# Substitutions in a minibinder against a carrier domain-containing protein

The target was a carrier domain-containing protein from the Rhizobium/Agrobacterium group, possibly a single domain of it.

Target sequence: MEIGLIKDALTQGINDNFGILIADDNAGIPFRQISELNFDSLRALEFVEMVEILFDFRIDLYSDDVQTNFRDLNTLALLCKRKLDDAAVFTRA

Starting binder sequence: SREARIAELIKRLATYAYQDIVAENAEVISPETVEQLEQVAEIAAAQPTPDEAIEILQEQKAASDPELQPYVQQLIEAMEKLKAALEQ

The two are predicted to dock like this:
Amino acid sequence: MEIGLIKDALTQGINDNFGILIADDNAGIPFRQISELNFDSLRALEFVEMVEILFDFRIDLYSDDVQTNFRDLNTLALLCKRKLDDAAVFTRA
Amino acid sequence: SREARIAELIKRLATYAYQDIVAENAEVISPETVEQLEQVAEIAAAQPTPDEAIEILQEQKAASDPELQPYVQQLIEAMEKLKAALEQ
Repeated sequence: MEIGLIKDALTQGINDNFGILIADDNAGIPFRQISELNFDSLRALEFVEMVEILFDFRIDLYSDDVQTNFRDLNTLALLCKRKLDDAAVFTRA
Repeated sequence: SREARIAELIKRLATYAYQDIVAENAEVISPETVEQLEQVAEIAAAQPTPDEAIEILQEQKAASDPELQPYVQQLIEAMEKLKAALEQ
């Protein structure tokens, strides 16, 4: 899946789950700095679950470096792309 | 089941909150305190309900060195938020 489509799915998921629309020019703003998101540890967990449902994979809090990768929309999209690419390798085999 | 979902939320929250505390305090928290906090978070992560996680964290806080106590308190506060969210 292309990164642009992943970012679109994430933007839609954030809006559907939390009622917040992150404009494309704000994709680099840390979630913690978007006050409407109230991005504490519990909200971060809700983001993890949202991502798992959207893309049908599991997030491992240790190996997926959630502290770093759940920083902003761009970093999260890159993590999702890596996980989807890894899943495609196993399916092709 | 609801019980399995609550247990998973507790486990992930304890882990995530531990990671947040370490990241936010990286300039002052000693490696020894990080290791101690990790052990406390692992104990909380194994609990089946927020009440049990809060109870054991309070016991761990009371038994811990003063340098660890404020960080264990942050784990307690995260679990209190989860408890409140589940009572909605």

Every structure and every effect on binding described here was predicted by computation, not measured.

## The central helix 1 contacts

The first mutant changed binder Thr15 to Arg, replacing a helix 1 side chain that lay against target Leu61 and Tyr62. Predicted binding was essentially unchanged, and the starting design remained the baseline. Arginine only grazed those residues, suggesting that close packing here was dispensable.

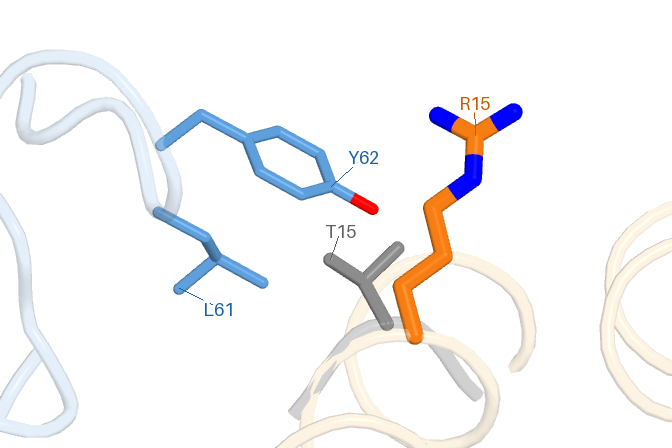
Thr15 to Arg, with the old side chain in gray, the new one in orange, and target Leu61 and Tyr62 in blue. Dashes in these pictures mark polar contacts in a single prediction; the text counts only contacts that most of the models share.

Binder Arg12 to Asp replaced a residue that rested on target Leu45 and Leu61, formed a salt bridge with Glu52 and hydrogen-bonded to the Ile59 backbone, close to the like charge of Arg58. The mutant scored below the baseline. Aspartate still touched both leucines but made neither polar contact, which probably explained the cost.

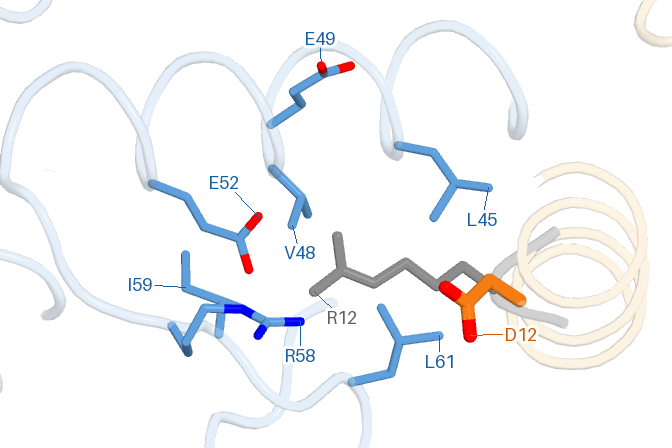
Arg12 to Asp, with target Leu45, Glu52, Arg58, Ile59 and Leu61.

## Salt bridges to target Asp40 and Arg32

On binder helix 4, Lys81 to Glu reversed the charge of a residue paired with target Asp40. The substitution was predicted to be strongly deleterious. Two carboxylates now sat close together, so repulsion had presumably replaced attraction.

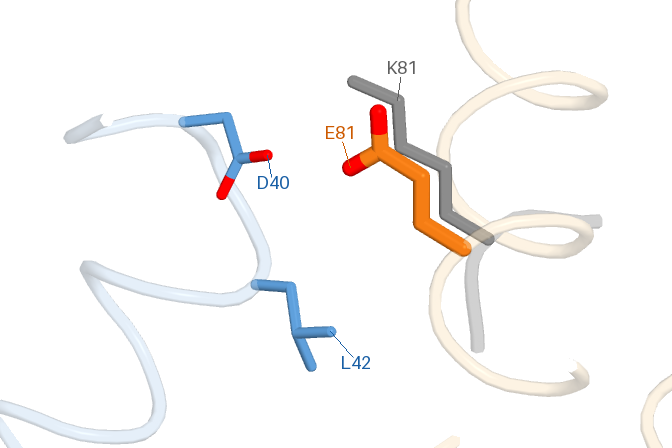
Lys81 to Glu, with target Asp40 and Leu42.

Back on helix 1, binder Asp20 to Pro replaced a side chain that formed a salt bridge with target Arg32 and hydrogen bonds with Ser41 and Gln67. Predicted binding was greatly reduced, and the binder could not be placed reliably. Proline lacks both the carboxylate and a backbone amide hydrogen, so it may have disturbed the helix as well as removing contacts.

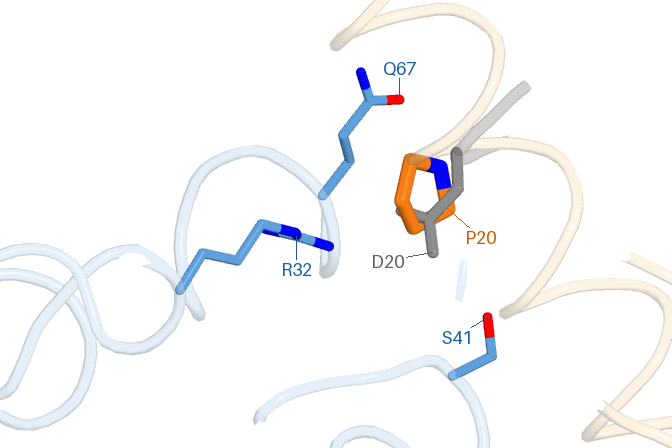
Asp20 to Pro, with target Arg32, Ser41 and Gln67.

## The rim of the interface

Binder Leu9 to His altered a helix 1 residue in slight contact with target Leu45 and Glu49. The predicted effect was neutral, and leucine was retained. Histidine lay against target Glu49 and hydrogen-bonded to it, while binder Arg5 lost its salt bridge to that glutamate. The gain and loss may have cancelled.

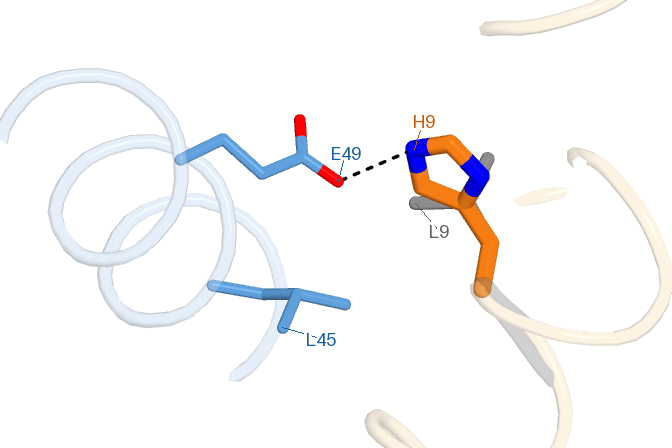
Leu9 to His, with target Leu45 and Glu49.

Farther along the helix, binder Glu24 to Arg changed a residue that only brushed target Arg32. This mutant scored above the baseline and took its place. The contacts did not explain why, since the new arginine brought a positive charge near target Arg32.

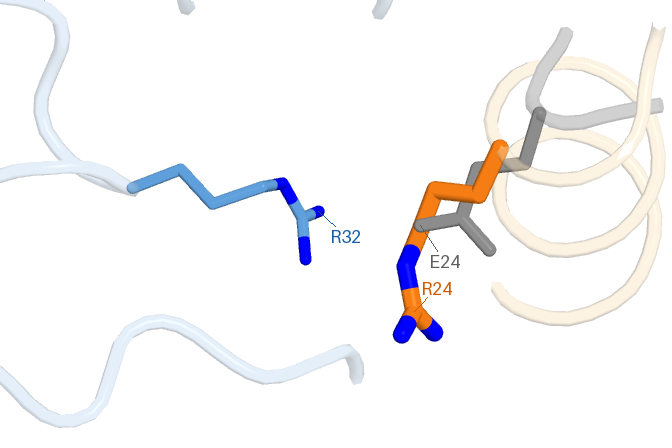
Glu24 to Arg, with target Arg32.

Binder Leu82 to Val shortened a helix 4 side chain just within reach of target Leu42. By the score, it was far inferior. Valine was equally marginal at the interface, and binder Tyr16 and Gln19 even gained contacts, so the interface offered no clear cause. Valine's lower helix propensity or poorer packing within the binder may have been responsible.

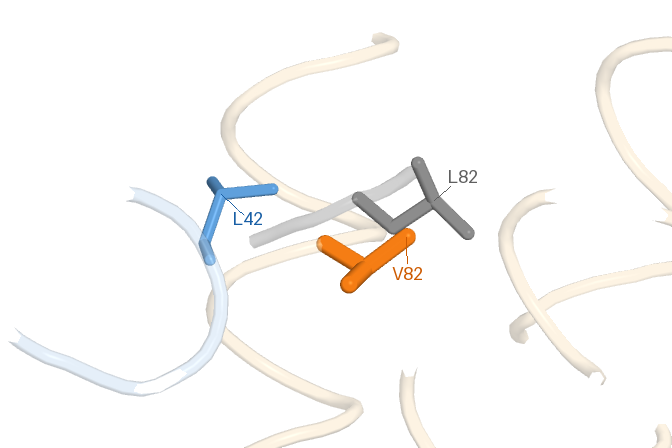
Leu82 to Val, with target Leu42.

## Helix 1 around target Leu61

Binder Arg12 to Leu put a purely hydrophobic residue where arginine had spanned target Leu45 and Leu61 and engaged Glu52 and the Ile59 backbone. Predicted binding fell sharply. Leucine made neither polar contact and scarcely reached the target leucines, and binder Glu8 lost its salt bridge to target Arg58. Together with the aspartate mutant, this suggested that the site needed both arginine's length and its charged tip.

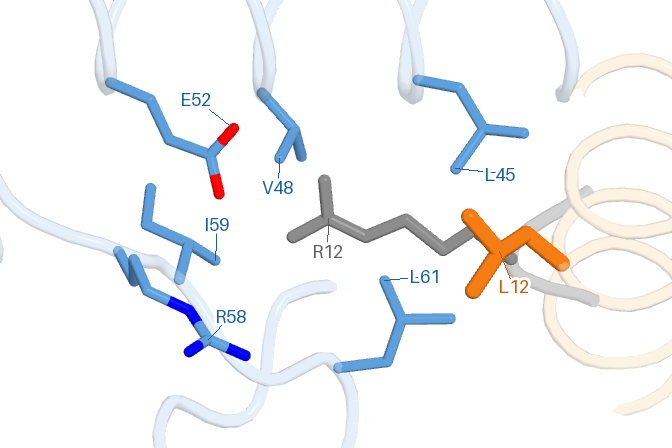
Arg12 to Leu, with target Leu45, Glu52, Arg58, Ile59 and Leu61.

Binder Thr15 to Asp introduced an acid at the position lying against target Leu61 and Tyr62. It scored far below the baseline. Aspartate kept only a glancing contact with target Leu61, and binder Arg12 no longer rested on that leucine. Because arginine had been tolerated at position 15 with little packing, the likelier problem was a short, strongly hydrated carboxylate beside a hydrophobic patch.

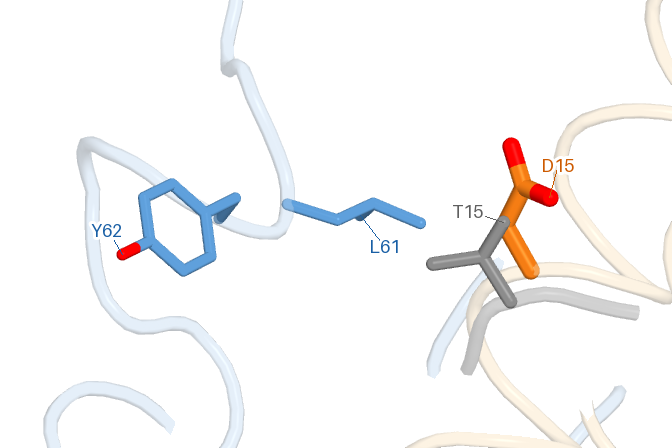
Thr15 to Asp, with target Leu61 and Tyr62.

Binder Lys11 to Glu reversed a helix 1 charge that had no consistent partner on the target. Predicted binding improved, and Glu11 joined Arg24 in the baseline. Glutamate had no consistent partner either, but binder Tyr16 now lay against target Leu61, and binder Gln19 hydrogen-bonded to that leucine's backbone. The effect was probably indirect, perhaps through altered charge balance or a small shift of the helix.

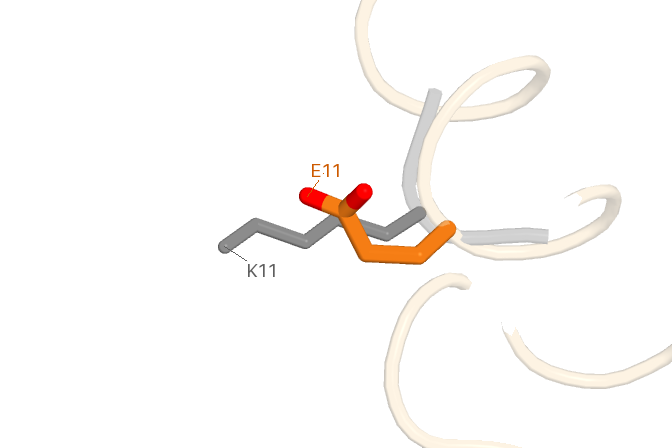
Lys11 to Glu, with no target residue near enough to be drawn.

## The polar patch at target Arg32 and Ser41

Binder Arg24 to Lys exchanged one basic residue for another near target Arg32. The mutant was inferior by the score. Lysine faced the same like charge, while binder Tyr16 gained a hydrogen bond to target Arg32 and lost its packing against Leu61. Positive charge alone therefore seemed insufficient to explain the preference for arginine.

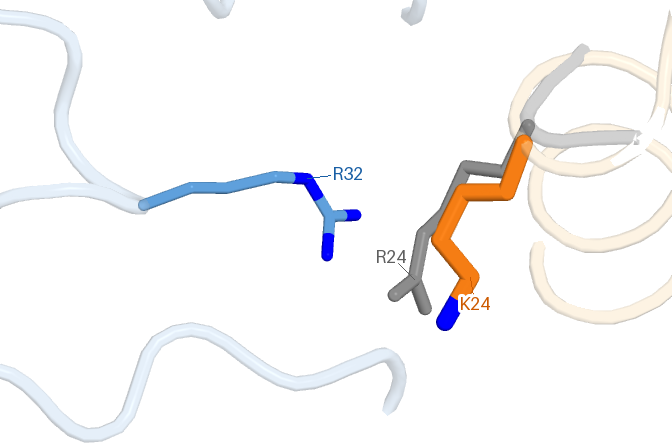
Arg24 to Lys, with target Arg32.

Binder Asp20 to Pro was then tried on the current baseline, where the aspartate's steady contact was its salt bridge with target Arg32. It was again predicted to be highly deleterious. No dependable model of the complex emerged, consistent with a lost ion pair and a distorted helix.

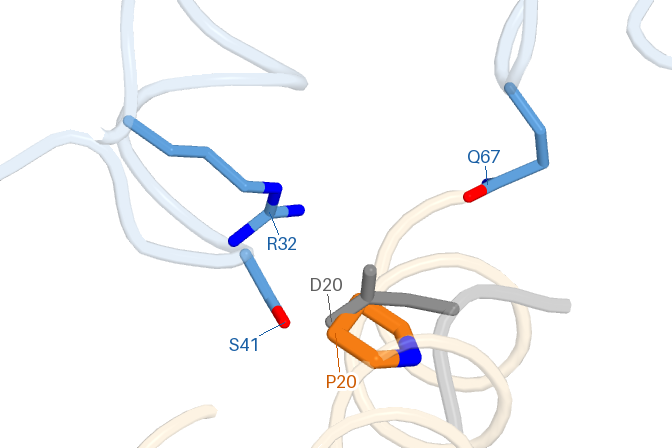
Asp20 to Pro, beside target Arg32, Ser41 and Gln67.

Binder Ala17 to Asp enlarged a helix 1 residue that hardly reached target Ser41. It scored about level with the baseline and was not carried forward. Aspartate met the serine and hydrogen-bonded to it, but binder Tyr16 lost its packing against target Leu61. That loss, or the cost of desolvating the acid, may have offset the new bond.

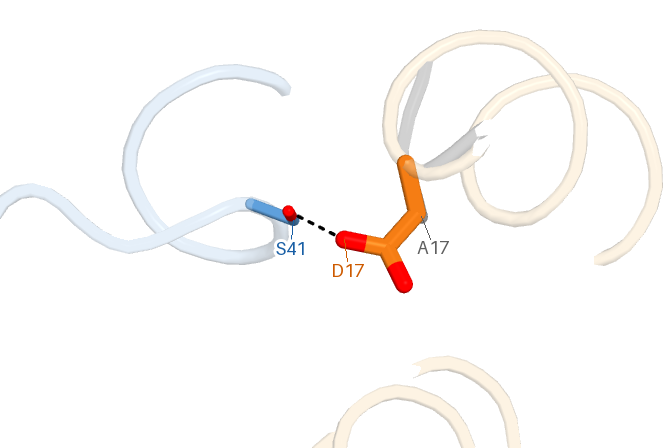
Ala17 to Asp, with target Ser41.

## The edge at target Tyr62 and Gln67

Binder Thr15 to Ile made the side chain against target Leu61 and Tyr62 larger and nonpolar. Predicted binding was about the same, so threonine stayed. Isoleucine, also beta-branched, covered the same pair, implying that neither the hydroxyl nor extra hydrophobic bulk mattered much.

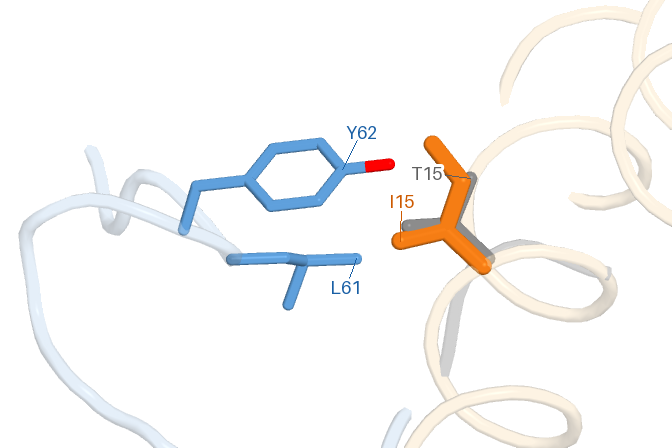
Thr15 to Ile, with target Leu61 and Tyr62.

A turn along the helix, binder Gln19 to Arg replaced a residue that hydrogen-bonded to the target Leu61 backbone and leaned on Gln67. The substitution was predicted to be deleterious. Arginine lay against target Tyr62 and Gln67, hydrogen-bonded to the latter and formed a salt bridge with Asp65. However, the bond to the Leu61 backbone disappeared, as did binder Tyr16's packing against that leucine, and these may have been worth more than the additions.

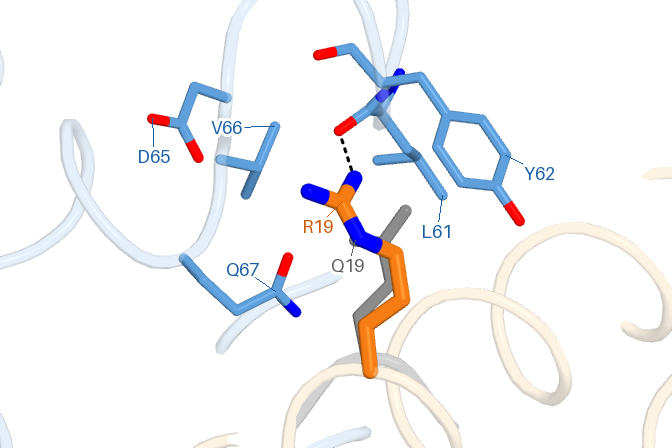
Gln19 to Arg, with target Leu61, Tyr62, Asp65 and Gln67.

## The surface between target Ser41 and Val66

Binder Leu13 to Phe placed an aromatic ring on helix 1 where leucine had rested against target Ser41. The mutant scored far below the baseline. Its position on the target was too uncertain to assign contacts, although one plausible cause was a ring too bulky for the space.

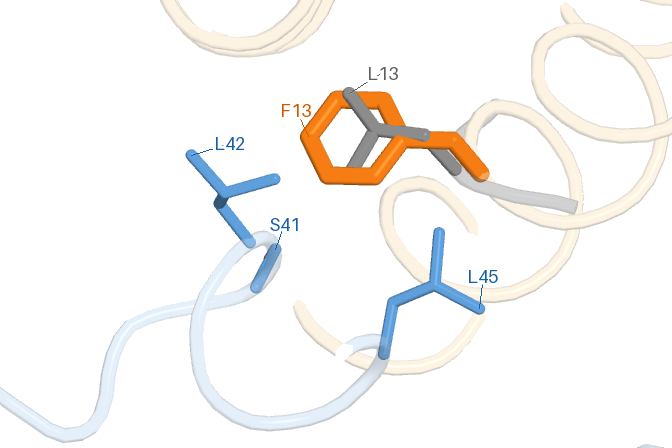
Leu13 to Phe, with target Ser41, Leu42 and Leu45.

Binder Tyr16 to Leu removed a helix 1 ring that touched target Ser41, Ala44, Leu61, Val66 and Gln67. This was predicted to be beneficial, and the mutant became the baseline. Leucine settled among target Ala44, Leu45, Leu61 and Val66, and binder Leu9 also closed onto Leu45. The smaller aliphatic side chain apparently suited this hydrophobic surface better, without pressing on its polar neighbors.

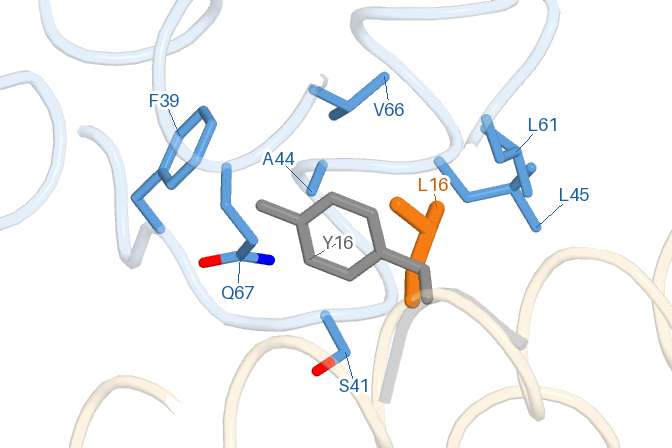
Tyr16 to Leu, with target Ser41, Ala44, Leu45, Leu61, Val66 and Gln67.

Binder Leu16 to Phe put a ring without a hydroxyl where leucine had contacted target Ala44, Leu45, Leu61 and Val66. Predicted binding was much reduced. Phenylalanine traded both target leucines for Ser41 and Gln67, and binder Gln19 lost its bond to the target Leu61 backbone. Since both aromatic residues scored below leucine, shape seemed to matter more than hydrophobicity alone.

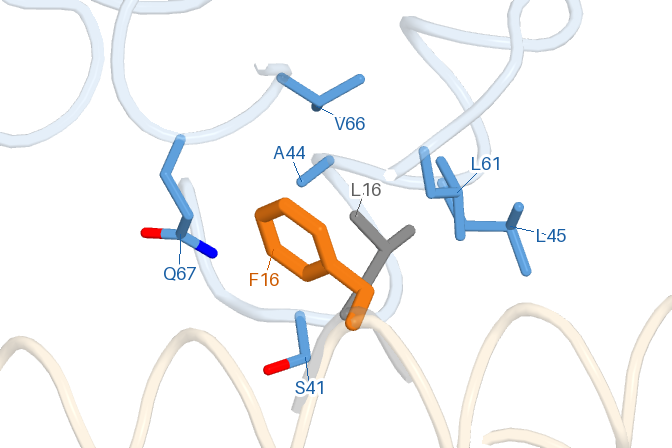
Leu16 to Phe, with target Ser41, Ala44, Leu45, Leu61, Val66 and Gln67.

## The interface as a whole

The best design combined Glu24 to Arg, Lys11 to Glu and Tyr16 to Leu. It scored far above the starting design, and its interface was predicted with confidence.

Final binder sequence: SREARIAELIERLATLAYQDIVARNAEVISPETVEQLEQVAEIAAAQPTPDEAIEILQEQKAASDPELQPYVQQLIEAMEKLKAALEQ

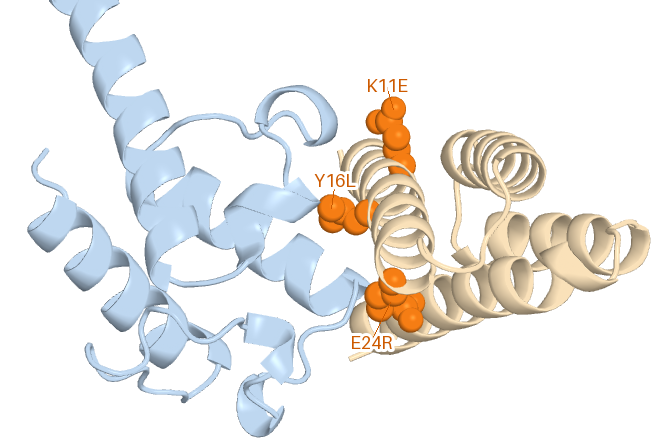
The final complex, with the target in pale blue, the binder in pale orange and the side chains that differ from the start as orange spheres.

The predictions favored an interface carried by binder helix 1, with Leu16 among target Ala44, Leu45, Leu61 and Val66, and binder Leu13 against target Ser41 and Leu42. Around this center they favored specific polar pairs: binder Arg12 with target Glu52 and the Ile59 backbone, binder Gln19 with the target Leu61 backbone, binder Asp20 with target Arg32, and binder Lys81, from helix 4, with target Asp40. Binder Glu11, Arg24 and Leu82 were also preferred, for reasons their own contacts did not reveal, while position 15 accepted threonine, isoleucine or arginine.

The binder features to avoid, by these predictions, were aromatic rings at 13 and 16, proline at 20, valine at 82, arginine at 19, lysine in place of Arg24, shorter replacements for Arg12, and acids at 15 and 81. An added hydrogen bond or salt bridge brought no predicted gain in the mutants at 9, 17 and 19, each of which also gave up an existing contact.